Design review of a minibinder against a DUF6985 protein

The target, a DUF6985 domain-containing protein from Enterocloster clostridioformis, is represented by this sequence: MNSNEIEDMSITIKMFGRQYTISLIFRLRENAGSACITPEMVAAAKKFSENINVKIAEATTAIRHFYETEVKDRAEDGFCEYSKLCTSADLCKVVKPSRIYIDDVNDGNTSEVFLGFIFECSWNKDGFAIRYDSDGNIVGVGTAAIME

The starting design is a minibinder of 70 residues: RRTLDALLDALAQEASEEERREVEEEARASPPDEEERRRRFFELLAERMERDPKDAFLARLIRQALARLA

In silico complex, binder last:
Amino acid sequence: MNSNEIEDMSITIKMFGRQYTISLIFRLRENAGSACITPEMVAAAKKFSENINVKIAEATTAIRHFYETEVKDRAEDGFCEYSKLCTSADLCKVVKPSRIYIDDVNDGNTSEVFLGFIFECSWNKDGFAIRYDSDGNIVGVGTAAIME
Amino acid sequence: RRTLDALLDALAQEASEEERREVEEEARASPPDEEERRRRFFELLAERMERDPKDAFLARLIRQALARLA
């Protein structure tokens, strides 16, 4: 926790057959001694929100695929998760949305806004994350580390 | 506090200059305290944004930010 990730905004979404209220976090950038939320970050968040149902469906597909290909065969260690996840609603047993980041990558020459949809999951303490560009296209999938 | 003010300013930029001007004029009918006038400005802006489904998300952010400002 060594960055300016402080914003106490929230969004309510329906995912995995449940309703969640999750944090929406605008990460603060330090540029030339100042930290601010930019209009570009707000515009990206608006665009993402306008397509939220599509984004939820895309995320659900990616998570289900990852679970079925990388995780479920190890469910034997848990003993009570031998059954196949038959619907996306069954995912609530192993994963939940946690937060959305809106962030800006600035290396001195370029500034590029991106978003992260972050999940807590049963198979990895570092969670599961999907990174999007400012237009809402998926550009990365992995743990929360892809947001760094 | 500074962070929430920056968010509010950025949210206002999603409205046209004409809309901001109209809302500012309406907010001036409110008490003369500048902070209360600014709060009234954003309340009125959120009301206008709620009328358009495309702006409902922005309106919600405005209202959340106002709720966080004491």

The site combines hydrophobic strand residues of the target (M9, I11, L24, F26, L28) with a helical stretch (P39, V42, A45, K46, S49), bordered by loops around D8 and I37. The starting binder covers it with helices 1 and 4. Binder L7, F57 and L61 fill the hydrophobic middle, while binder D55 and R68 form salt bridges with target K46 and D8 respectively. All structures and binding outcomes here are computed, and none has been checked by experiment. Each round mutates the binder and compares it with the incumbent, the best design so far.

Round 1 makes R60H, and the variant is predicted to be about as able to bind the target as the starting design. R60, on binder helix 4, has no stable partner, whereas histidine forms a hydrogen bond to the backbone of target S10. An exposed hydrogen bond competes with water, which may be why it adds so little. The starting design remains the incumbent.

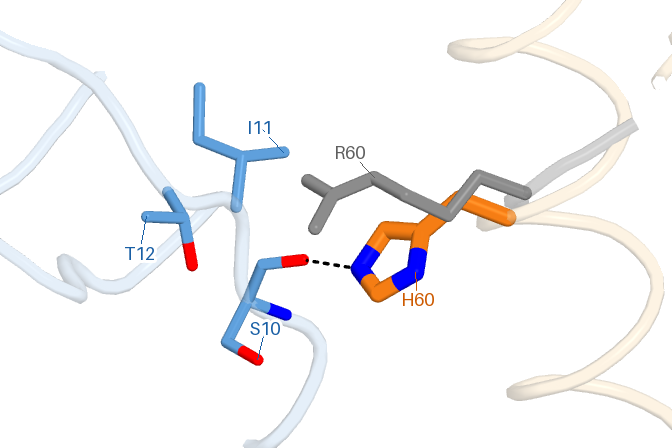
R60H is shown near target S10, I11 and T12, with the old side chain in gray, the new one in orange and target residues in blue. Throughout, dashed lines are the polar contacts of just the one model drawn; the description keeps to bonds found in a majority of the models.

In round 2, given A10P/F57M/R60Y/L61F, predicted binding drops. In the incumbent, binder A10 lies against target P39 and V42, F57 against target L24, A45, K46 and S49, and L61 against target M9, L24 and F26. The variant cannot be placed reliably, so its contacts are unknown. Proline may distort helix 1, and reshaping two central side chains may spoil their fit, but no single mutation can be blamed. None is kept.

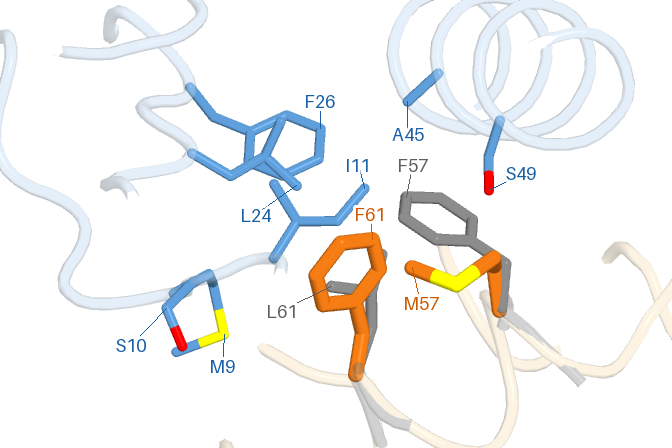
F57M and L61F are overlaid on the incumbent's pose, near target M9, L24, F26, A45 and S49.

Following L58R in round 3, the complex is predicted to be less stable. Binder L58, on helix 4, rests against target K46, and the arginine variant has no dependable placement. Leucine can pack along the hydrocarbon part of a lysine, while arginine probably brings like charges together. The incumbent keeps L58.

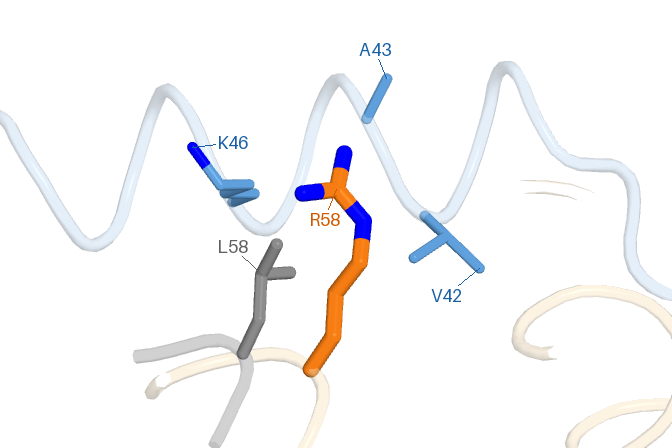
L58R is shown with target V42, A43 and K46.

In round 4, R60M is beneficial for modelled binding. Where arginine has no lasting contact, methionine reaches target I11, and binder F57 now touches I11 as well. The salt bridge from binder D55 to target K46 is lost, as is one hydrogen bond from binder Q64 to target S10. Covering a hydrophobic strand residue seems to outweigh those losses, and to be worth more than the polar contact histidine offers here. The R60M variant becomes the incumbent.

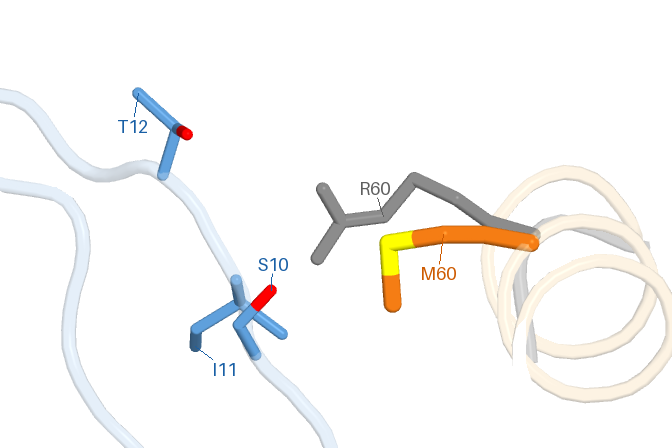
R60M is shown beside target S10, I11 and T12.

Round 5 tries K54F/Q64N, both on helix 4; binding drops sharply, per the model. Binder K54 only grazes target K46 and E50, but Q64 lies on target M9 and hydrogen bonds to the backbone of S10. No reliable complex emerges for the variant. Asparagine is one carbon shorter than glutamine and may fall short of that backbone, although the new phenylalanine could also be responsible. Both mutations are discarded.

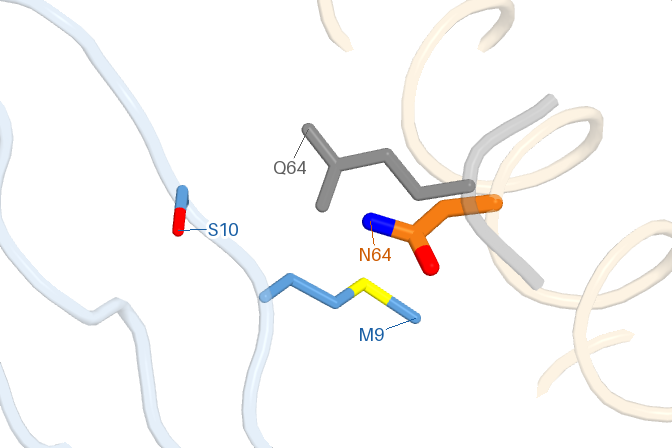
Q64N is shown with target M9 and S10.

The A65K variant of round 6 is expected to leave the binder less able to bind. A65, on binder helix 4, makes only glancing contact with target M9, and with lysine there the binding geometry is uncertain. A long, charged side chain may be hard to accommodate beside this hydrophobic residue, but such a light contact does not settle the cause. Alanine stays.

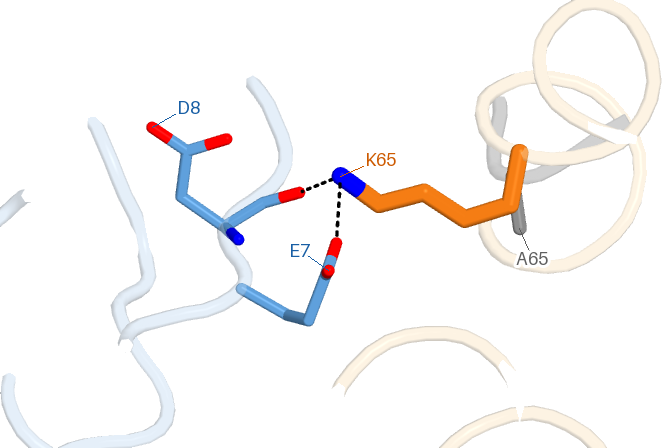
A65K is shown near target E7 and D8.

With L4R in round 7, computed binding falls. Binder L4, on helix 1, sits against target E7 in the incumbent. Arginine could in principle pair with that glutamate, yet the variant finds no convincing position on the target. The contacts do not explain the loss, and a nearby opposite charge is evidently no guarantee of a gain. L4 is retained.

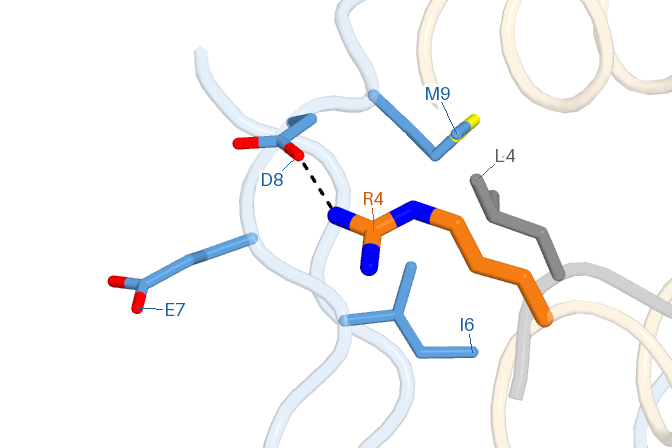
L4R is shown alongside target I6, E7, D8 and M9.

Following L58I in round 8, the modelled complex is more stable. Isoleucine lies against target K46 just as leucine does, and the new contacts appear on binder helix 1. There T3 reaches target I6, and E14 both packs against target K46 and forms a salt bridge with it. Branching closer to the backbone may adjust how the two helices settle on the site while keeping position 58 nonpolar. L58I joins R60M in the incumbent.

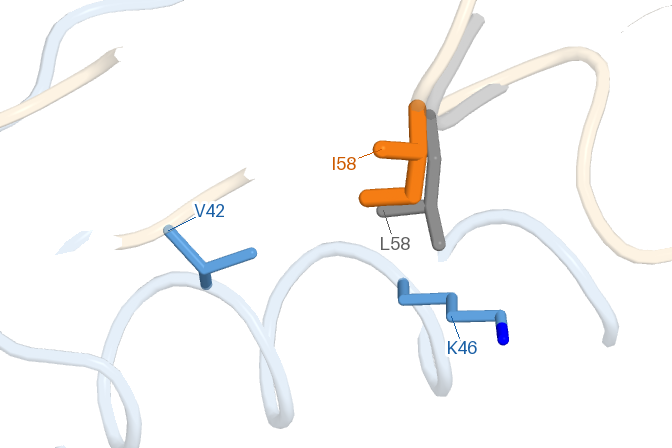
L58I is shown with target V42 and K46.

In round 9, Q64M is very harmful to predicted binding. Binder Q64 combines packing against target M9 with a hydrogen bond to the backbone of S10, and the variant yields no trustworthy arrangement. Methionine has similar reach but lacks the amide, which suggests that the hydrogen bond matters. Round 5 is consistent with a need for glutamine's length too, though it does not isolate that point. Q64 stays.

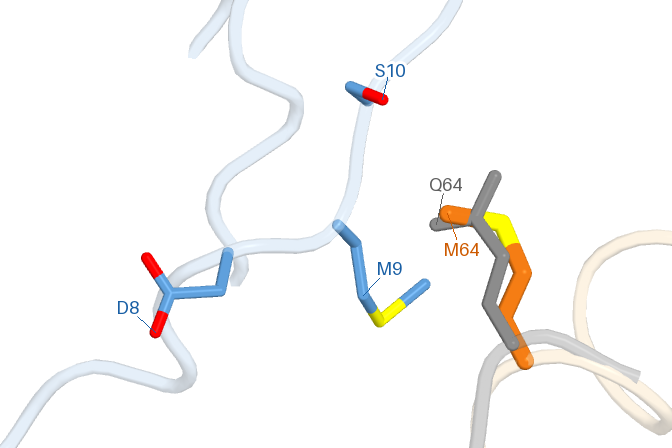
Q64M is shown beside target D8, M9 and S10.

Round 10 tries L7V; the model has binding falling steeply. From helix 1, binder L7 reaches into a hydrophobic cluster of target I6, M9, F26 and I37. The valine variant cannot be positioned with confidence. Valine is shorter and less favorable in a helix, so it probably leaves the cluster underfilled and may weaken the helix as well. The incumbent is unchanged.

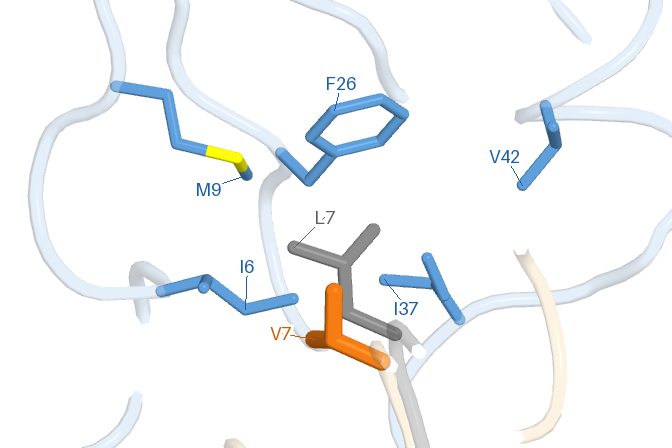
L7V is shown among target I6, M9, F26, I37 and V42.

Round 11's T3V/L7A/F57R/R68A variant is predicted to be far less able to bind. It alters binder T3, which touches target I6 and L28, and removes the charge with which R68 pairs with target D8. It also truncates L7 and puts a charge where F57 meets target I11, L24 and the helical stretch. These two central changes are the likeliest causes, but with four mutations and no credible bound structure, that is an inference. The set is dropped.

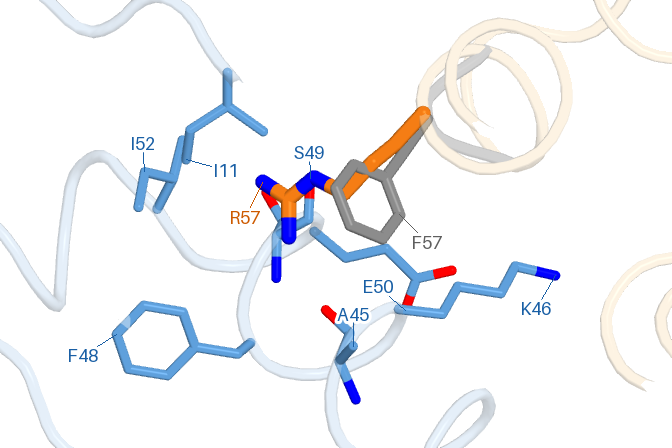
F57R is overlaid on the incumbent's pose, near target I11, A45, K46, F48 and S49.

Given L7F/I58L/M60V/L61G in round 12, modelled binding stays about level. The binder shifts on the target, and F7 contacts target F26, L28, T38 and V42, keeping only F26 of leucine's partners. Binder G61 retains just a trace of contact with target F26, while V60 trades target I11 for M9 and L24, which L61 covers in the incumbent. Binder L58 touches target A45 as well as K46.

Elsewhere, the backbones of binder P53 and K54 gain hydrogen bonds to target S49, and K54 meets target E50. Binder T3 and Q13 lose target I6 and P39 respectively, and E14 loses its salt bridge. The larger residue at 7 and the shifted pose appear to compensate for the missing side chain at 61. With no net gain, the incumbent stands.

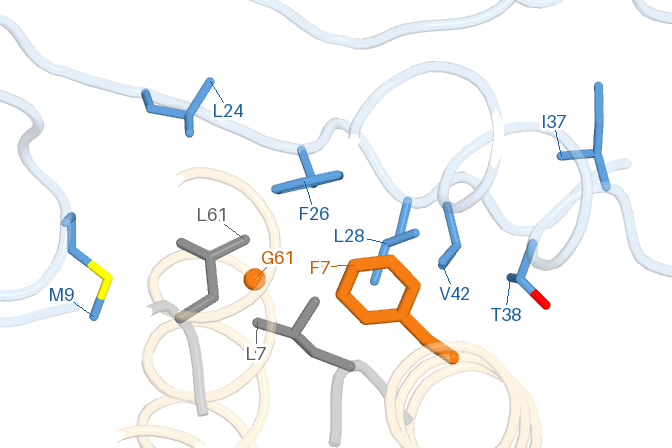
L7F and L61G are shown with target M9, L24, F26, L28, T38 and V42.

Following Q13Y in round 13, the complex is computed to be about equally stable. Either side chain at this helix 1 position lies against target P39. Binder R68 meanwhile exchanges its salt bridge with target D8 for a hydrogen bond to that residue's backbone. Aromatic rings often stack well on proline, but tyrosine finds no additional partner, which may explain the tie. Q13 is kept.

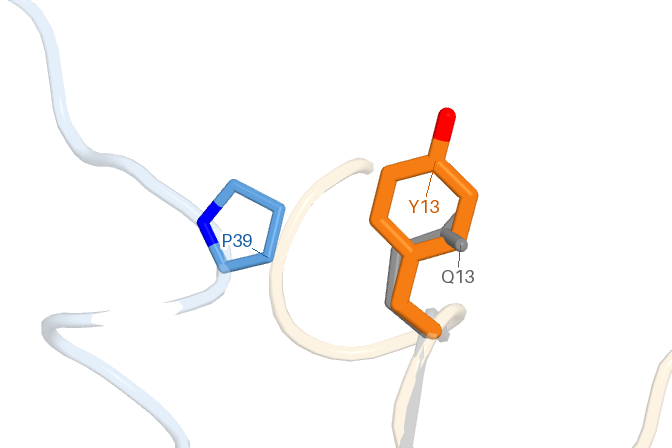
Q13Y is shown next to target P39.

In round 14, L4F/L7N/K54R/Q64N is strongly detrimental to predicted binding. Binder L4 and K54 only skim the target in this incumbent, whereas L7 and Q64 hold the hydrophobic cluster and the strand backbone. The variant's placement is unresolved. A polar asparagine at 7 and a shortened amide at 64 are plausible causes, given rounds 9 and 10, but their shares cannot be separated. Nothing is carried forward.

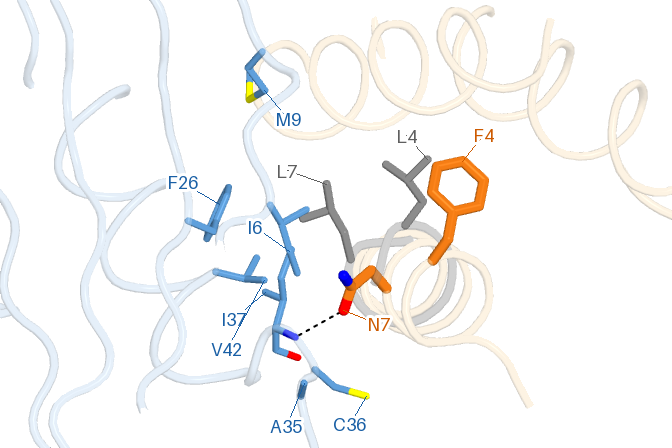
L7N and L4F are shown near target I6, M9, F26, I37 and V42.

Round 15 tries T3R/A6Q/E14V/E34P; binding rises, per the model. Binder R3 keeps threonine's contacts with target I6 and L28 and adds hydrogen bonds to target N4 and the backbone of A35. Binder Q6 packs against target C36, which alanine hardly reaches. V14 keeps target V42 but gives up glutamate's packing and salt bridge with target K46. Position 34, on binder helix 3, has no steady partner before or after.

Binder A10 also trades target V42 for T38, and binder F57 loses target I11. Target K46 gains a hydrogen bond with the backbone of binder K54 and loses its salt bridge with D55, a contact that comes and goes between designs. Longer side chains reaching the target's loops plausibly account for the gain, although no mutation is tested alone. All four enter the incumbent.

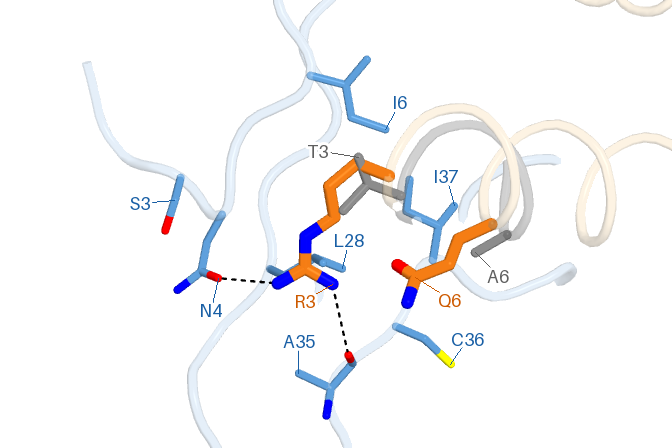
T3R and A6Q are shown with target S3, N4, I6, L28, A35, C36 and I37.

The V14I/R68A variant of round 16 is expected to leave the binder better able to bind. Binder I14 holds target V42 and, with its extra carbon, reaches K46. A68 still touches target D8, without arginine's salt bridge. Binder Q6 gains packing against target I37 and a hydrogen bond to its backbone, and Q64 recovers its other hydrogen bond to target S10. The D8 salt bridge thus looks dispensable here, though the gain cannot be assigned to either mutation. Both are carried forward.

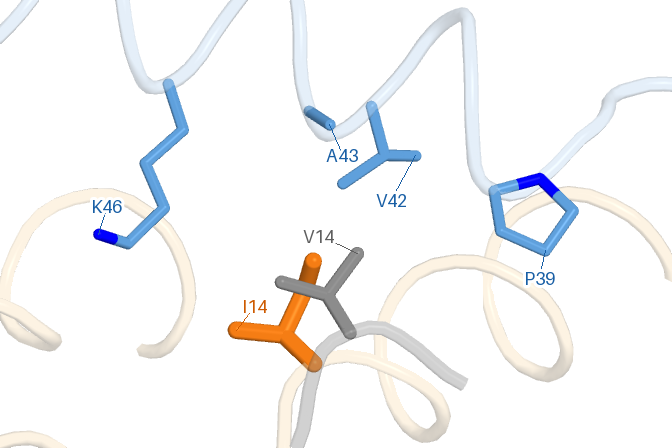
V14I is shown beside target P39, V42, A43 and K46.

With D55Q in round 17, predicted binding declines. Binder D55, on helix 4, only brushes target K46, and glutamine makes no sustained contact. On helix 1, binder Q6 loses its hydrogen bond to the backbone of target I37, and A10 loses target T38 and P39. Removing a negative charge near K46 may alter how the binder sits, but the local contacts do not explain these distant losses. D55 stays.

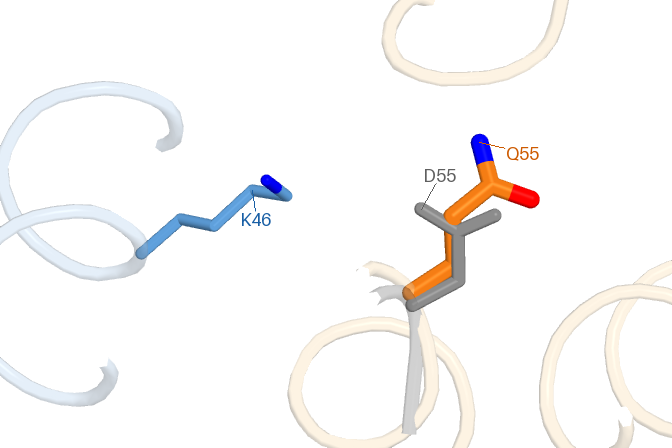
D55Q is shown with target K46.

The best design overall is the incumbent from round 16, which differs from the start by T3R/A6Q/E14I/E34P/L58I/R60M/R68A. It is predicted to bind far better than the starting design, and its interface is modelled with confidence. Its sequence is: RRRLDQLLDALAQIASEEERREVEEEARASPPDPEERRRRFFELLAERMERDPKDAFIAMLIRQALAALA

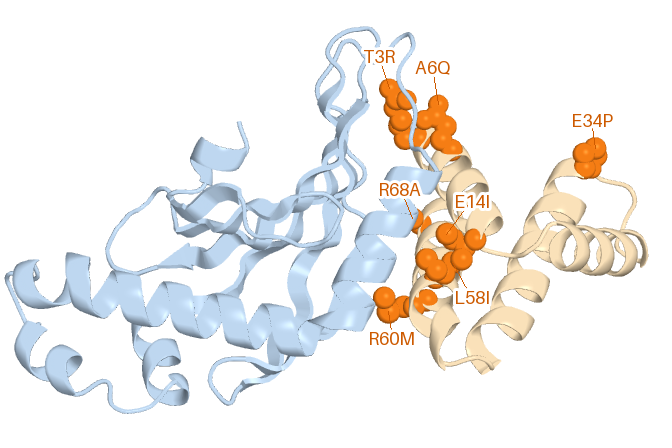
The whole complex is shown with the target in pale blue, the binder in pale orange and the side chains that differ from the start as orange spheres.

The predictions favor a binder that fills the target's hydrophobic middle with large nonpolar side chains: L7 against target I6, M9, F26 and I37, F57 between the target's strands and helix, and L61 over target M9, L24 and F26. Only L7 is tested alone, and a shifted arrangement that includes F7 and G61 fares about as well. Around target V42 and K46, the favored design has isoleucine at binder positions 14 and 58, with aspartate preferred to glutamine at 55. Methionine is favored over arginine at binder position 60, although its contact with target I11 is not a steady part of the final interface.

At the rim, the predictions favor polar side chains long enough to reach the target's backbone. The clearest case is binder Q64 at target S10. Binder R3, which ends up bonded to the backbones of target S3 and A35, and Q6, bonded to target I37, are supported only as part of a group. The starting salt bridges need not be preserved. The changes to avoid, by these predictions, are a small or polar residue at binder position 7, loss of the glutamine at 64, and a positive charge at 4, 58, 65 or, less certainly, 57.